# Fitting a minibinder to a VOC domain protein

The surface this binder covers is a stretch of mostly nonpolar β-strands, bordered by loops and helices that carry charged side chains. It belongs to a VOC domain-containing protein from Alphaproteobacteria, and the binder is a 76-residue helical miniprotein.

Target sequence: MFKWIDHIVVRVKDIEEGLRDYEGKMGLKRREDPKDMPEIGMKRAILPLGDDGRFIEICEPLGEGAIGSALAKHGEGLHLVALGVDDLQAAKTEMESNGARLIEAGSMVFVHPKDGHGVMYQLVERK

Starting binder: MKKRTLKEAQEHLKRIPEKVTEFIAYNAQSLFDASGEEAKRAIESILRRARERYDLSEEQMDVIRDFLENVAAEFE

Structure prediction before any mutation:
Amino acid sequence: MFKWIDHIVVRVKDIEEGLRDYEGKMGLKRREDPKDMPEIGMKRAILPLGDDGRFIEICEPLGEGAIGSALAKHGEGLHLVALGVDDLQAAKTEMESNGARLIEAGSMVFVHPKDGHGVMYQLVERK
Amino acid sequence: MKKRTLKEAQEHLKRIPEKVTEFIAYNAQSLFDASGEEAKRAIESILRRARERYDLSEEQMDVIRDFLENVAAEFE
């Protein structure tokens, strides 16, 4: 079973400044203009890498939420790494059999940060 | 107030509409590095916003609270 890096999420203080740097200095191109997602507390922009569905997601806080809390505590930086799997249930079963601690809320599955050595990993299924 | 384990709460969350569990999953990320009073305040904020935004029964709210409290306990 293959796992890949599907995307990363980066916290930024100012999404327009982030876009200027990611596009102008790193040579990426936004998929679309930033979207406000107040229900989950952020503005979000997606910067695809190649044509395989991989991307960098940059997020600025918008109201209460996890992005704002993490930005206040840790500043700008890596928020999470999303790992791609072909079969989410099989990956969960294998990881749990190896002693991994998983946190599941609906369709979203996270690896406990203690098992990720301080990195938050999310598992995502792609077909 | 009954206390479900993390696994029990996660199983019960499957019966809650996906829109609500998505909101909970995103916001629960704030608990991954919170402790003590910070975690308690974060849980209260999440529960308040869930109640304000969605028509949730008291049983559904209890499931969500149990989930959030278990998540917070994992990082104590």
């Amino acid at each position: 079973m293959f796992k890949w890096i599907d995307h990363i999420v980066v916290r930024v203080k100012d999404i327009e400044e982030g876009l200027r740097d990611y596009e102008g200095k790193m040579g990426l191109k936004r998929r679309e203009d930033p979207k406000d997602m107040p229900e989950i507390g952020m503005k979000r922009a997606i910067l695809p890498l190649g044509d395989d569905g991989r991307f960098i997601e940059i997020c600025e806080p918008l109201g209460e939420g996890a992005i704002g809390s993490a930005l206040a505590k840790h500043g700008e930086g890596l928020h999470l790494v999303a790992l791609g799997v072909d079969d989410l249930q099989a990956a969960k079963t294998e990881m749990e059999s190896n002693g991994a601690r998983l946190i599941e809320a609906g369709s979203m599955v996270f690896v406990h940060p203690k098992d990720g050595h301080g990195v938050m990993y999310q598992l995502v299924e792609r077909k | 107030m009954k206390k479900r384990t993390l696994k029990e709460a996660q199983e019960h969350l499957k019966r809650i509409p996906e829109k609500v569990t998505e909101f909970i999953a995103y916001n629960a990320q704030s608990l991954f590095d919170a402790s003590g009073e910070e975690a308690k305040r974060a849980i209260e904020s999440i529960l308040r916003r869930a109640r304000e935004r969605y028509d949730l029964s008291e049983e559904q709210m209890d499931v969500i609270r149990d989930f959030l409290e278990n998540v917070a306990a994992e990082f104590e």

Each candidate makes its replacements in the best design so far. All structures and changes in binding here are computed, not measured.

## Candidate 1: A25->Y + E74->W

With A25->Y + E74->W, the binder is predicted to bind less tightly. The small A25 on helix 2 touches the target's M108, while tyrosine spreads over A105, V109 and F110 as well and hydrogen-bonds to Q122. On helix 4, tryptophan keeps E74's contacts with the target's H112 and adds R101. The added contacts don't explain the decline, though the rings may be too bulky.

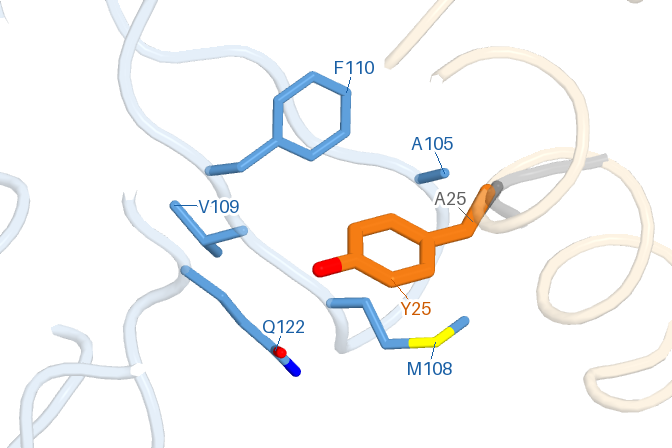
A25->Y beside the target's A105, M108, V109, F110 and Q122, with the old side chain gray, the new one orange and target residues blue. In every panel, a dashed line is a polar contact in that particular model; the discussion ignores those that don't recur across predictions.

## Candidate 2: Y26->F + F67->K

Y26->F + F67->K is expected to weaken binding sharply. Phenylalanine keeps Y26's contacts with the target's I40 and M108. Lysine gives up F67's hold on the target's I103 and A105 for a backbone hydrogen bond to E104, and the binder's Q10 and L13 lose packing nearby. Putting a charge into this nonpolar cluster is the likelier cause.

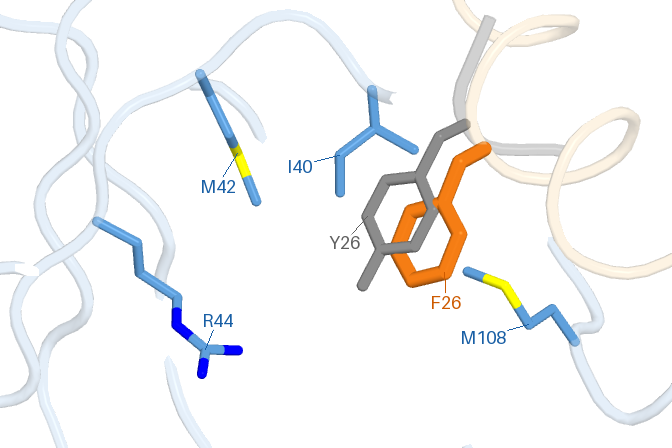
Y26->F with the target's I40, M42, R44 and M108.

## Candidate 3: K19->E + Y26->Q

The predicted binding verdict for K19->E + Y26->Q is steady. Position 19 on helix 2 makes no lasting contact with either charge. Glutamine at 26 still lies against the target's I40 and M108, so a ring seems optional there.

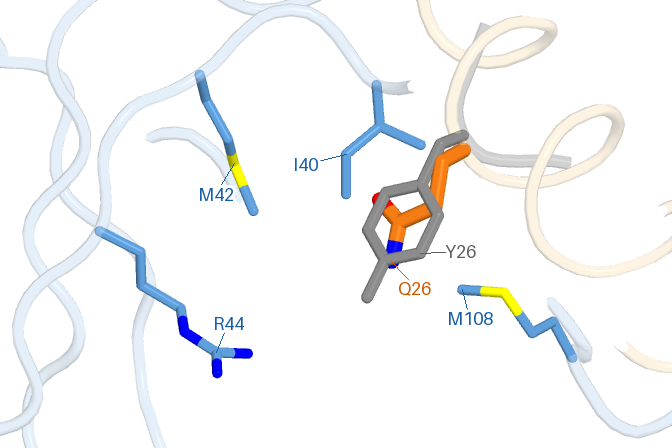
Y26->Q near the target's I40, M42, R44 and M108.

## Candidate 4: F32->Y + Y54->F

With F32->Y + Y54->F, the binder appears to bind about as tightly in the model. F32, at the end of helix 2, sits among the target's I103, F110, P113 and M120, and tyrosine keeps only P113 and M120. Loop position 54 loses a faint touch on the target's E39. The contacts don't show why these losses cost so little.

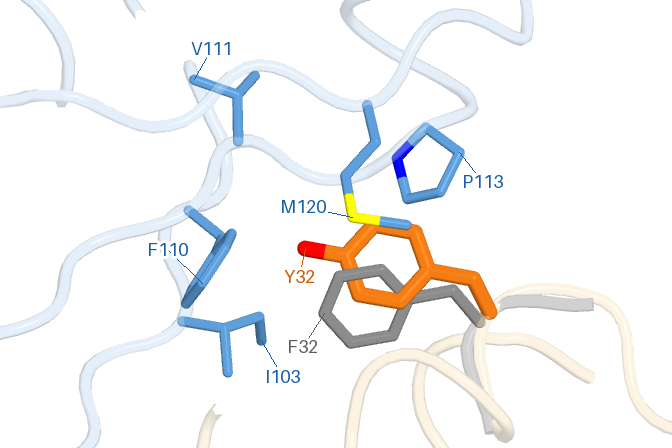
F32->Y among the target's I103, F110, V111, P113 and M120.

## Candidate 5: L6->Y + E74->Y

L6->Y + E74->Y is expected to weaken binding. On helix 1, L6 only grazes the target's L102, whereas tyrosine meets I103 and hydrogen-bonds to the E104 backbone. The binder's Y74 adds the target's R101 and I103 to its H112 contacts. Extra contact again fails to explain the result, but both aromatic replacements at 74 remove a negative charge that may suit the nearby arginine and histidine.

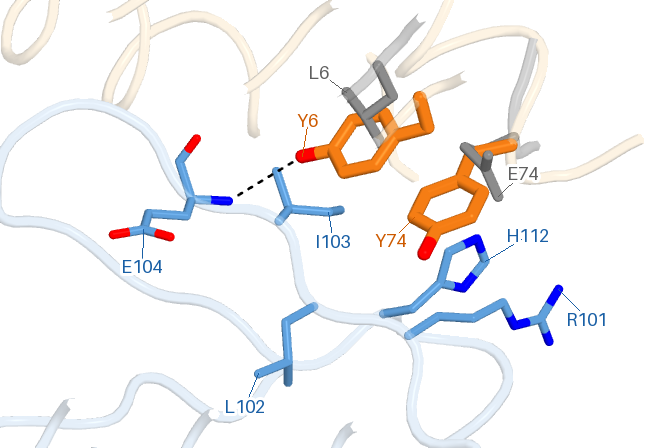
E74->Y and L6->Y with the target's R101, L102, I103, E104 and H112.

## Candidate 6: F32->L + E74->D

For F32->L + E74->D, the computed verdict is worse binding. Leucine at 32 loses the target's I103 and F110, as the tolerated tyrosine did. Aspartate at 74 keeps the charge and the backbone hydrogen bond but no longer rests against the target's H112. Glutamate's length may therefore matter too, though the missing ring at 32 could also be responsible.

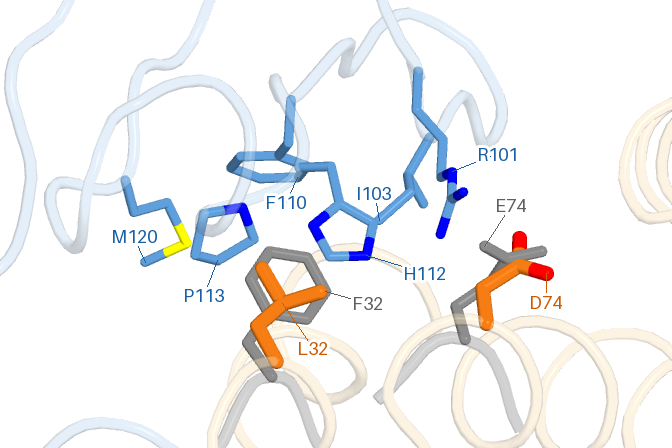
F32->L and E74->D with the target's R101, I103, F110, H112, P113 and M120.

## Candidate 7: Q10->I + D33->M

With Q10->I + D33->M, the binder is predicted to bind far less tightly. Isoleucine on helix 1 still touches the target's E104 but cannot make Q10's hydrogen bond to its backbone. In the loop after helix 2, D33 forms a salt bridge with the target's K73 and a hydrogen bond with H74. Methionine loses both and leans on P113, which plausibly accounts for much of the drop.

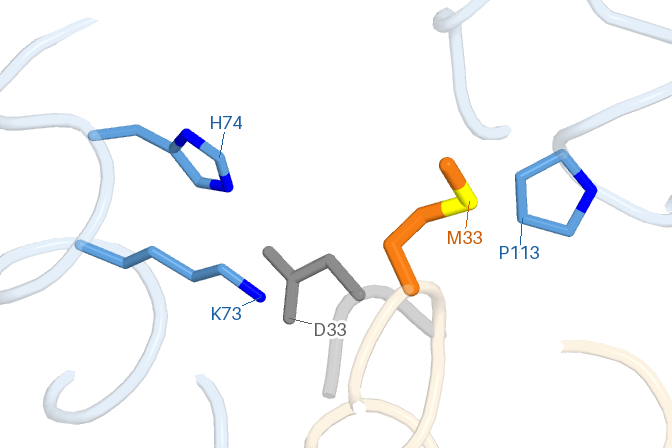
D33->M beside the target's K73, H74 and P113.

## Candidate 8: S30->M + R53->F

S30->M + R53->F is expected to improve binding. S30 on helix 2 touches the target's A66, and methionine covers G65 too, a likely good match for a patch with so little side chain of its own. On helix 3, phenylalanine lies against the target's E39 just as R53 does. The binder's N27 also gains a hydrogen bond to that residue's backbone. Either replacement could be responsible, and both carry forward in the new best design so far.

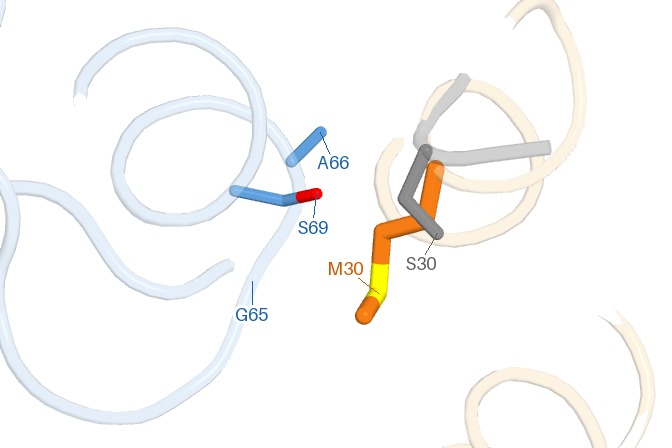
S30->M against the target's G65, A66 and S69.

## Candidate 9: T21->L + M30->S

The modelled verdict on T21->L + M30->S is that binding worsens. Leucine on helix 2 turns a faint touch into firm contact with the target's G106, while serine at 30 retreats from G65 to A66 alone. This supports a role for methionine, although L21 may carry its own cost.

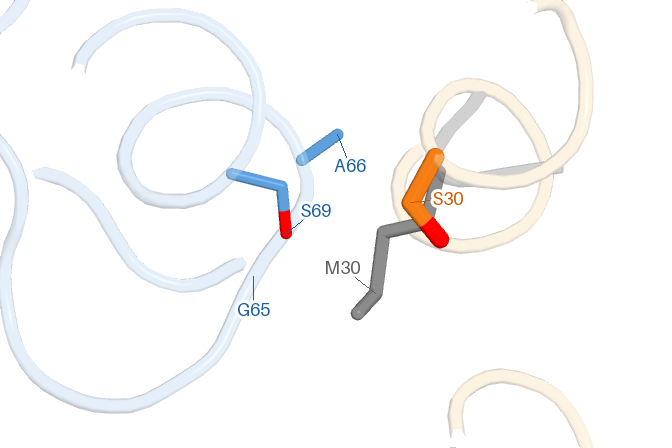
M30->S by the target's G65, A66 and S69.

## Candidate 10: E22->T + N70->G

With E22->T + N70->G, the binder is predicted to bind about as tightly. Position 22 on helix 2 only skims the target's M108, plus I40 as threonine. Position 70 on helix 4 has no persistent contact before or after, so there seems little to lose.

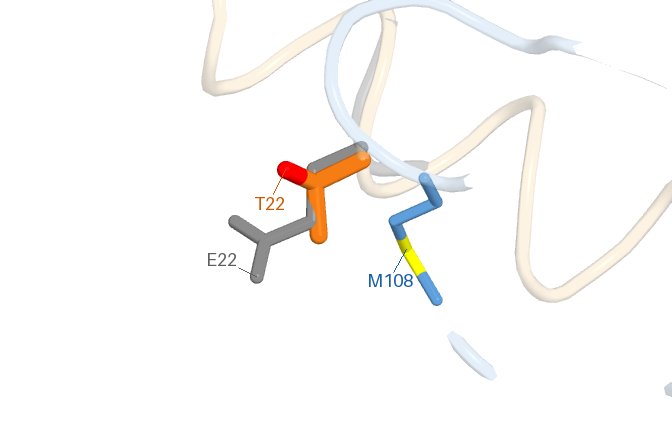
E22->T near the target's M108.

## Candidate 11: R4->Y + Q10->M

R4->Y + Q10->M is expected to leave binding about as is. Loop position 4 stays clear of the target. Methionine at 10 trades the hydrogen bond to the target's E104 backbone for nonpolar contact with I103, perhaps an even exchange.

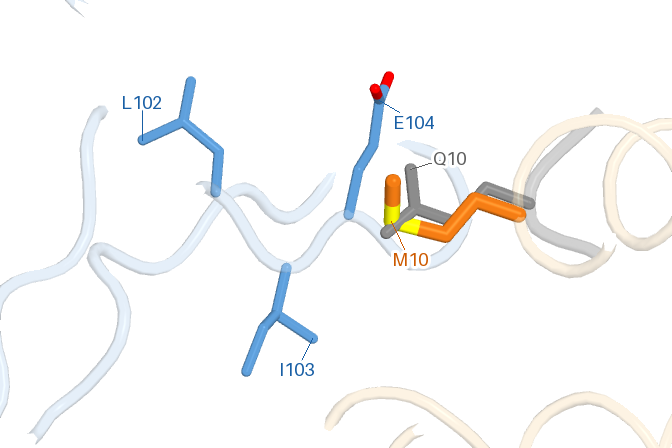
Q10->M alongside the target's L102, I103 and E104.

## Candidate 12: N27->D + D33->N

For N27->D + D33->N, the predicted verdict is worse binding. Aspartate at 27 cannot donate N27's hydrogen bond to the target's E39 backbone. Asparagine at 33 resembles aspartate in shape, yet keeps only the backbone hydrogen bond to the target's K73, losing the salt bridge and the bond to H74. Together with the methionine result, this suggests that position 33 needs its charge.

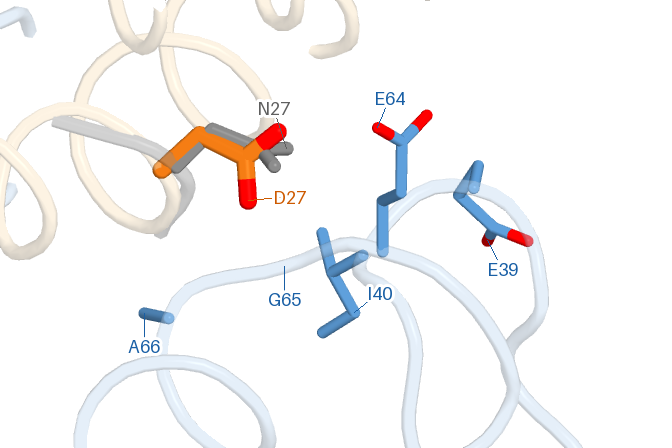
N27->D with the target's E39, I40, E64, G65 and A66.

## Candidate 13: M30->H + R49->N

With M30->H + R49->N, the binder appears to bind less tightly in the model. Histidine leaves the target's G65 but keeps A66 and hydrogen-bonds to S69. On helix 3, R49 lies along the target's E64, forming a salt bridge and bonding to its backbone. The short, neutral asparagine loses all of this, a plausible cause of the decline.

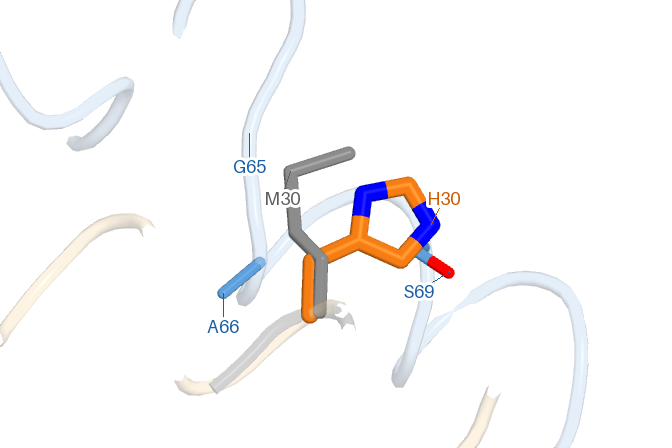
M30->H next to the target's G65, A66 and S69.

## Candidate 14: Q10->M + A25->G

Q10->M + A25->G is expected to improve binding. Methionine again spans the target's I103 and E104, while glycine only brushes A105 and M108, where alanine sits snugly. Elsewhere, the binder's M30 reaches the target's S69, and N27 loses its hydrogen bond.

Since Q10->M made little difference alongside R4->Y, glycine may be what helps, perhaps by letting helix 2 settle against the strands. It is never tested alone, however. Both replacements join the best design so far.

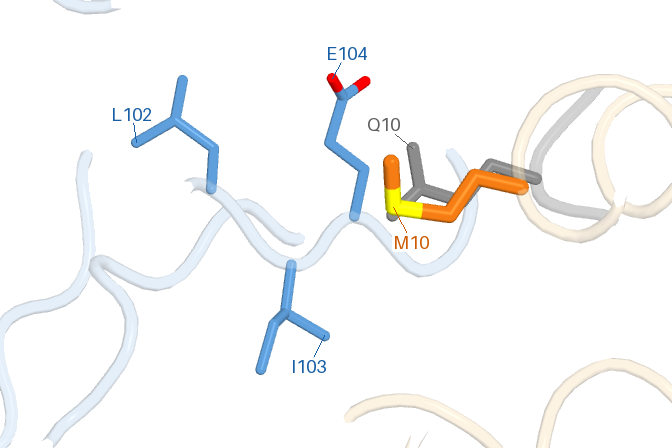
Q10->M with the target's L102, I103 and E104.

## Candidate 15: E22->T + Y26->Q

The computed verdict for E22->T + Y26->Q is steady binding. Position 22 stays at the fringe of the target's M108, and glutamine again preserves Y26's contacts with I40 and M108. The salt bridge from the binder's K7 to the target's E96 disappears without evident cost.

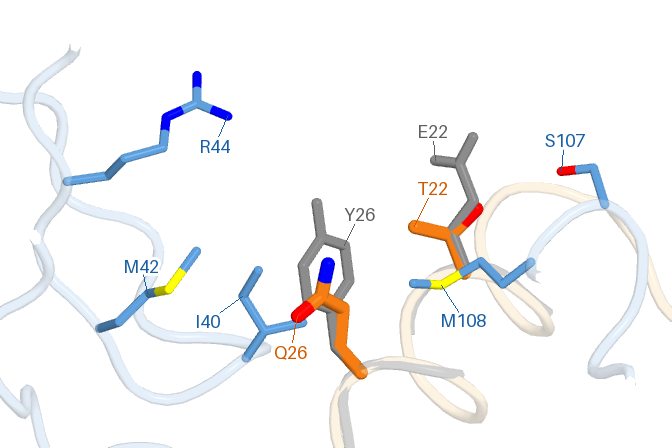
Y26->Q and E22->T with the target's I40, M42, R44, S107 and M108.

## Candidate 16: R4->Y + D62->N

With R4->Y + D62->N, the binder is predicted to bind about as tightly. Neither loop position 4 nor position 62 on helix 4 engages the target before or after, which probably makes their charges dispensable.

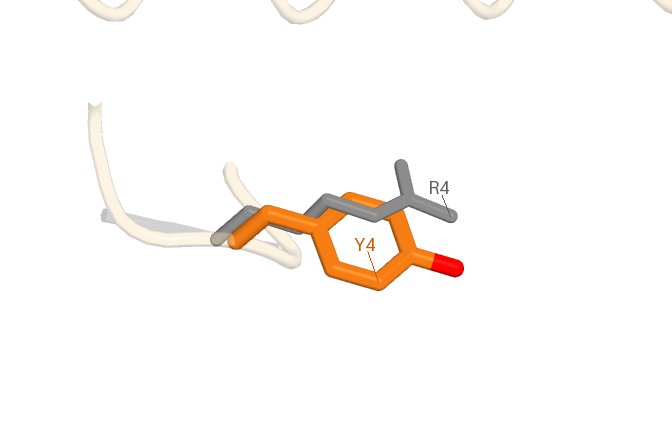
R4->Y, with no target residue close enough to draw.

## Candidate 17: E22->T + D62->N

E22->T + D62->N is expected to leave binding essentially unchanged. Threonine loses a glancing touch on the target's S107 and still skims M108, while position 62 remains out of contact. Neither acid appears to contribute much.

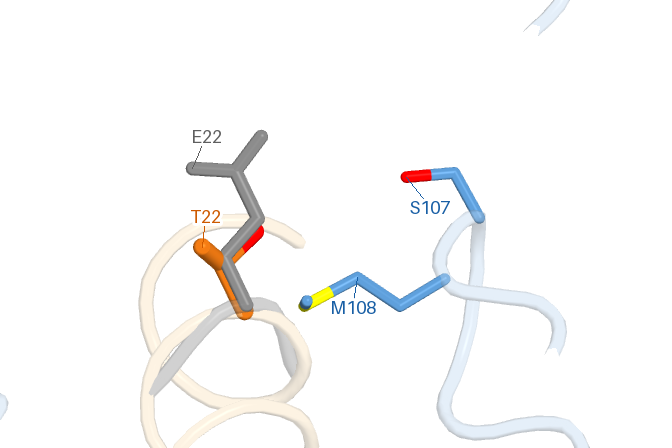
E22->T near the target's S107 and M108.

## What this target wants from a binder

The best design overall is candidate 14, which carries Q10->M + A25->G + S30->M + R53->F. It has a confidently modelled interface and is predicted to bind far better than the start.

Final binder: MKKRTLKEAMEHLKRIPEKVTEFIGYNAQMLFDASGEEAKRAIESILRRAREFYDLSEEQMDVIRDFLENVAAEFE

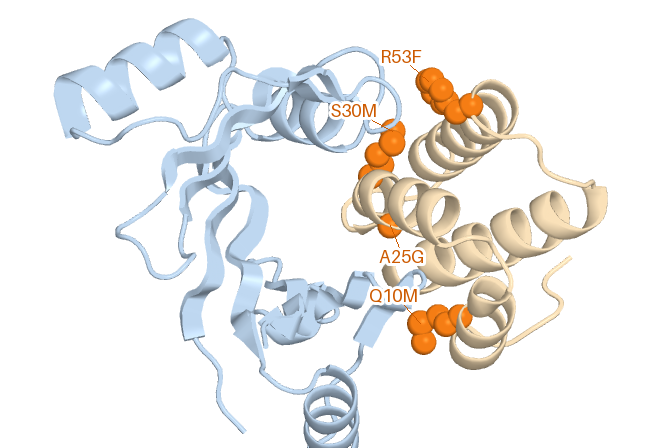
The final complex, with the target pale blue, the binder pale orange and side chains that differ from the start as orange spheres.

The replacements came in pairs, so preferences at single positions are inferences. Over the target's strands, the predictions favor nonpolar side chains: the binder's F32, F67 and F75, with M10 and L13, cover the target's surface around I103, A105, F110 and P113. They also favor glycine at binder position 25 and methionine at 30, over the target's G65, A66 and S69. Phenylalanine at 53 accompanies a predicted gain, while 26 accepts glutamine and 32 accepts tyrosine.

Around the rim, the predictions favor keeping the binder's D33 against the target's K73 and H74, R49 against E64, and E74 against H112. They argue against neutralizing 33 or 49, placing lysine at 67, or putting aspartate or a large ring at 74. Extra contact from bulky rings at 6 or 25 brings no predicted gain in the pairs tried, and changes at 4, 19, 22, 54, 62 and 70 make little difference.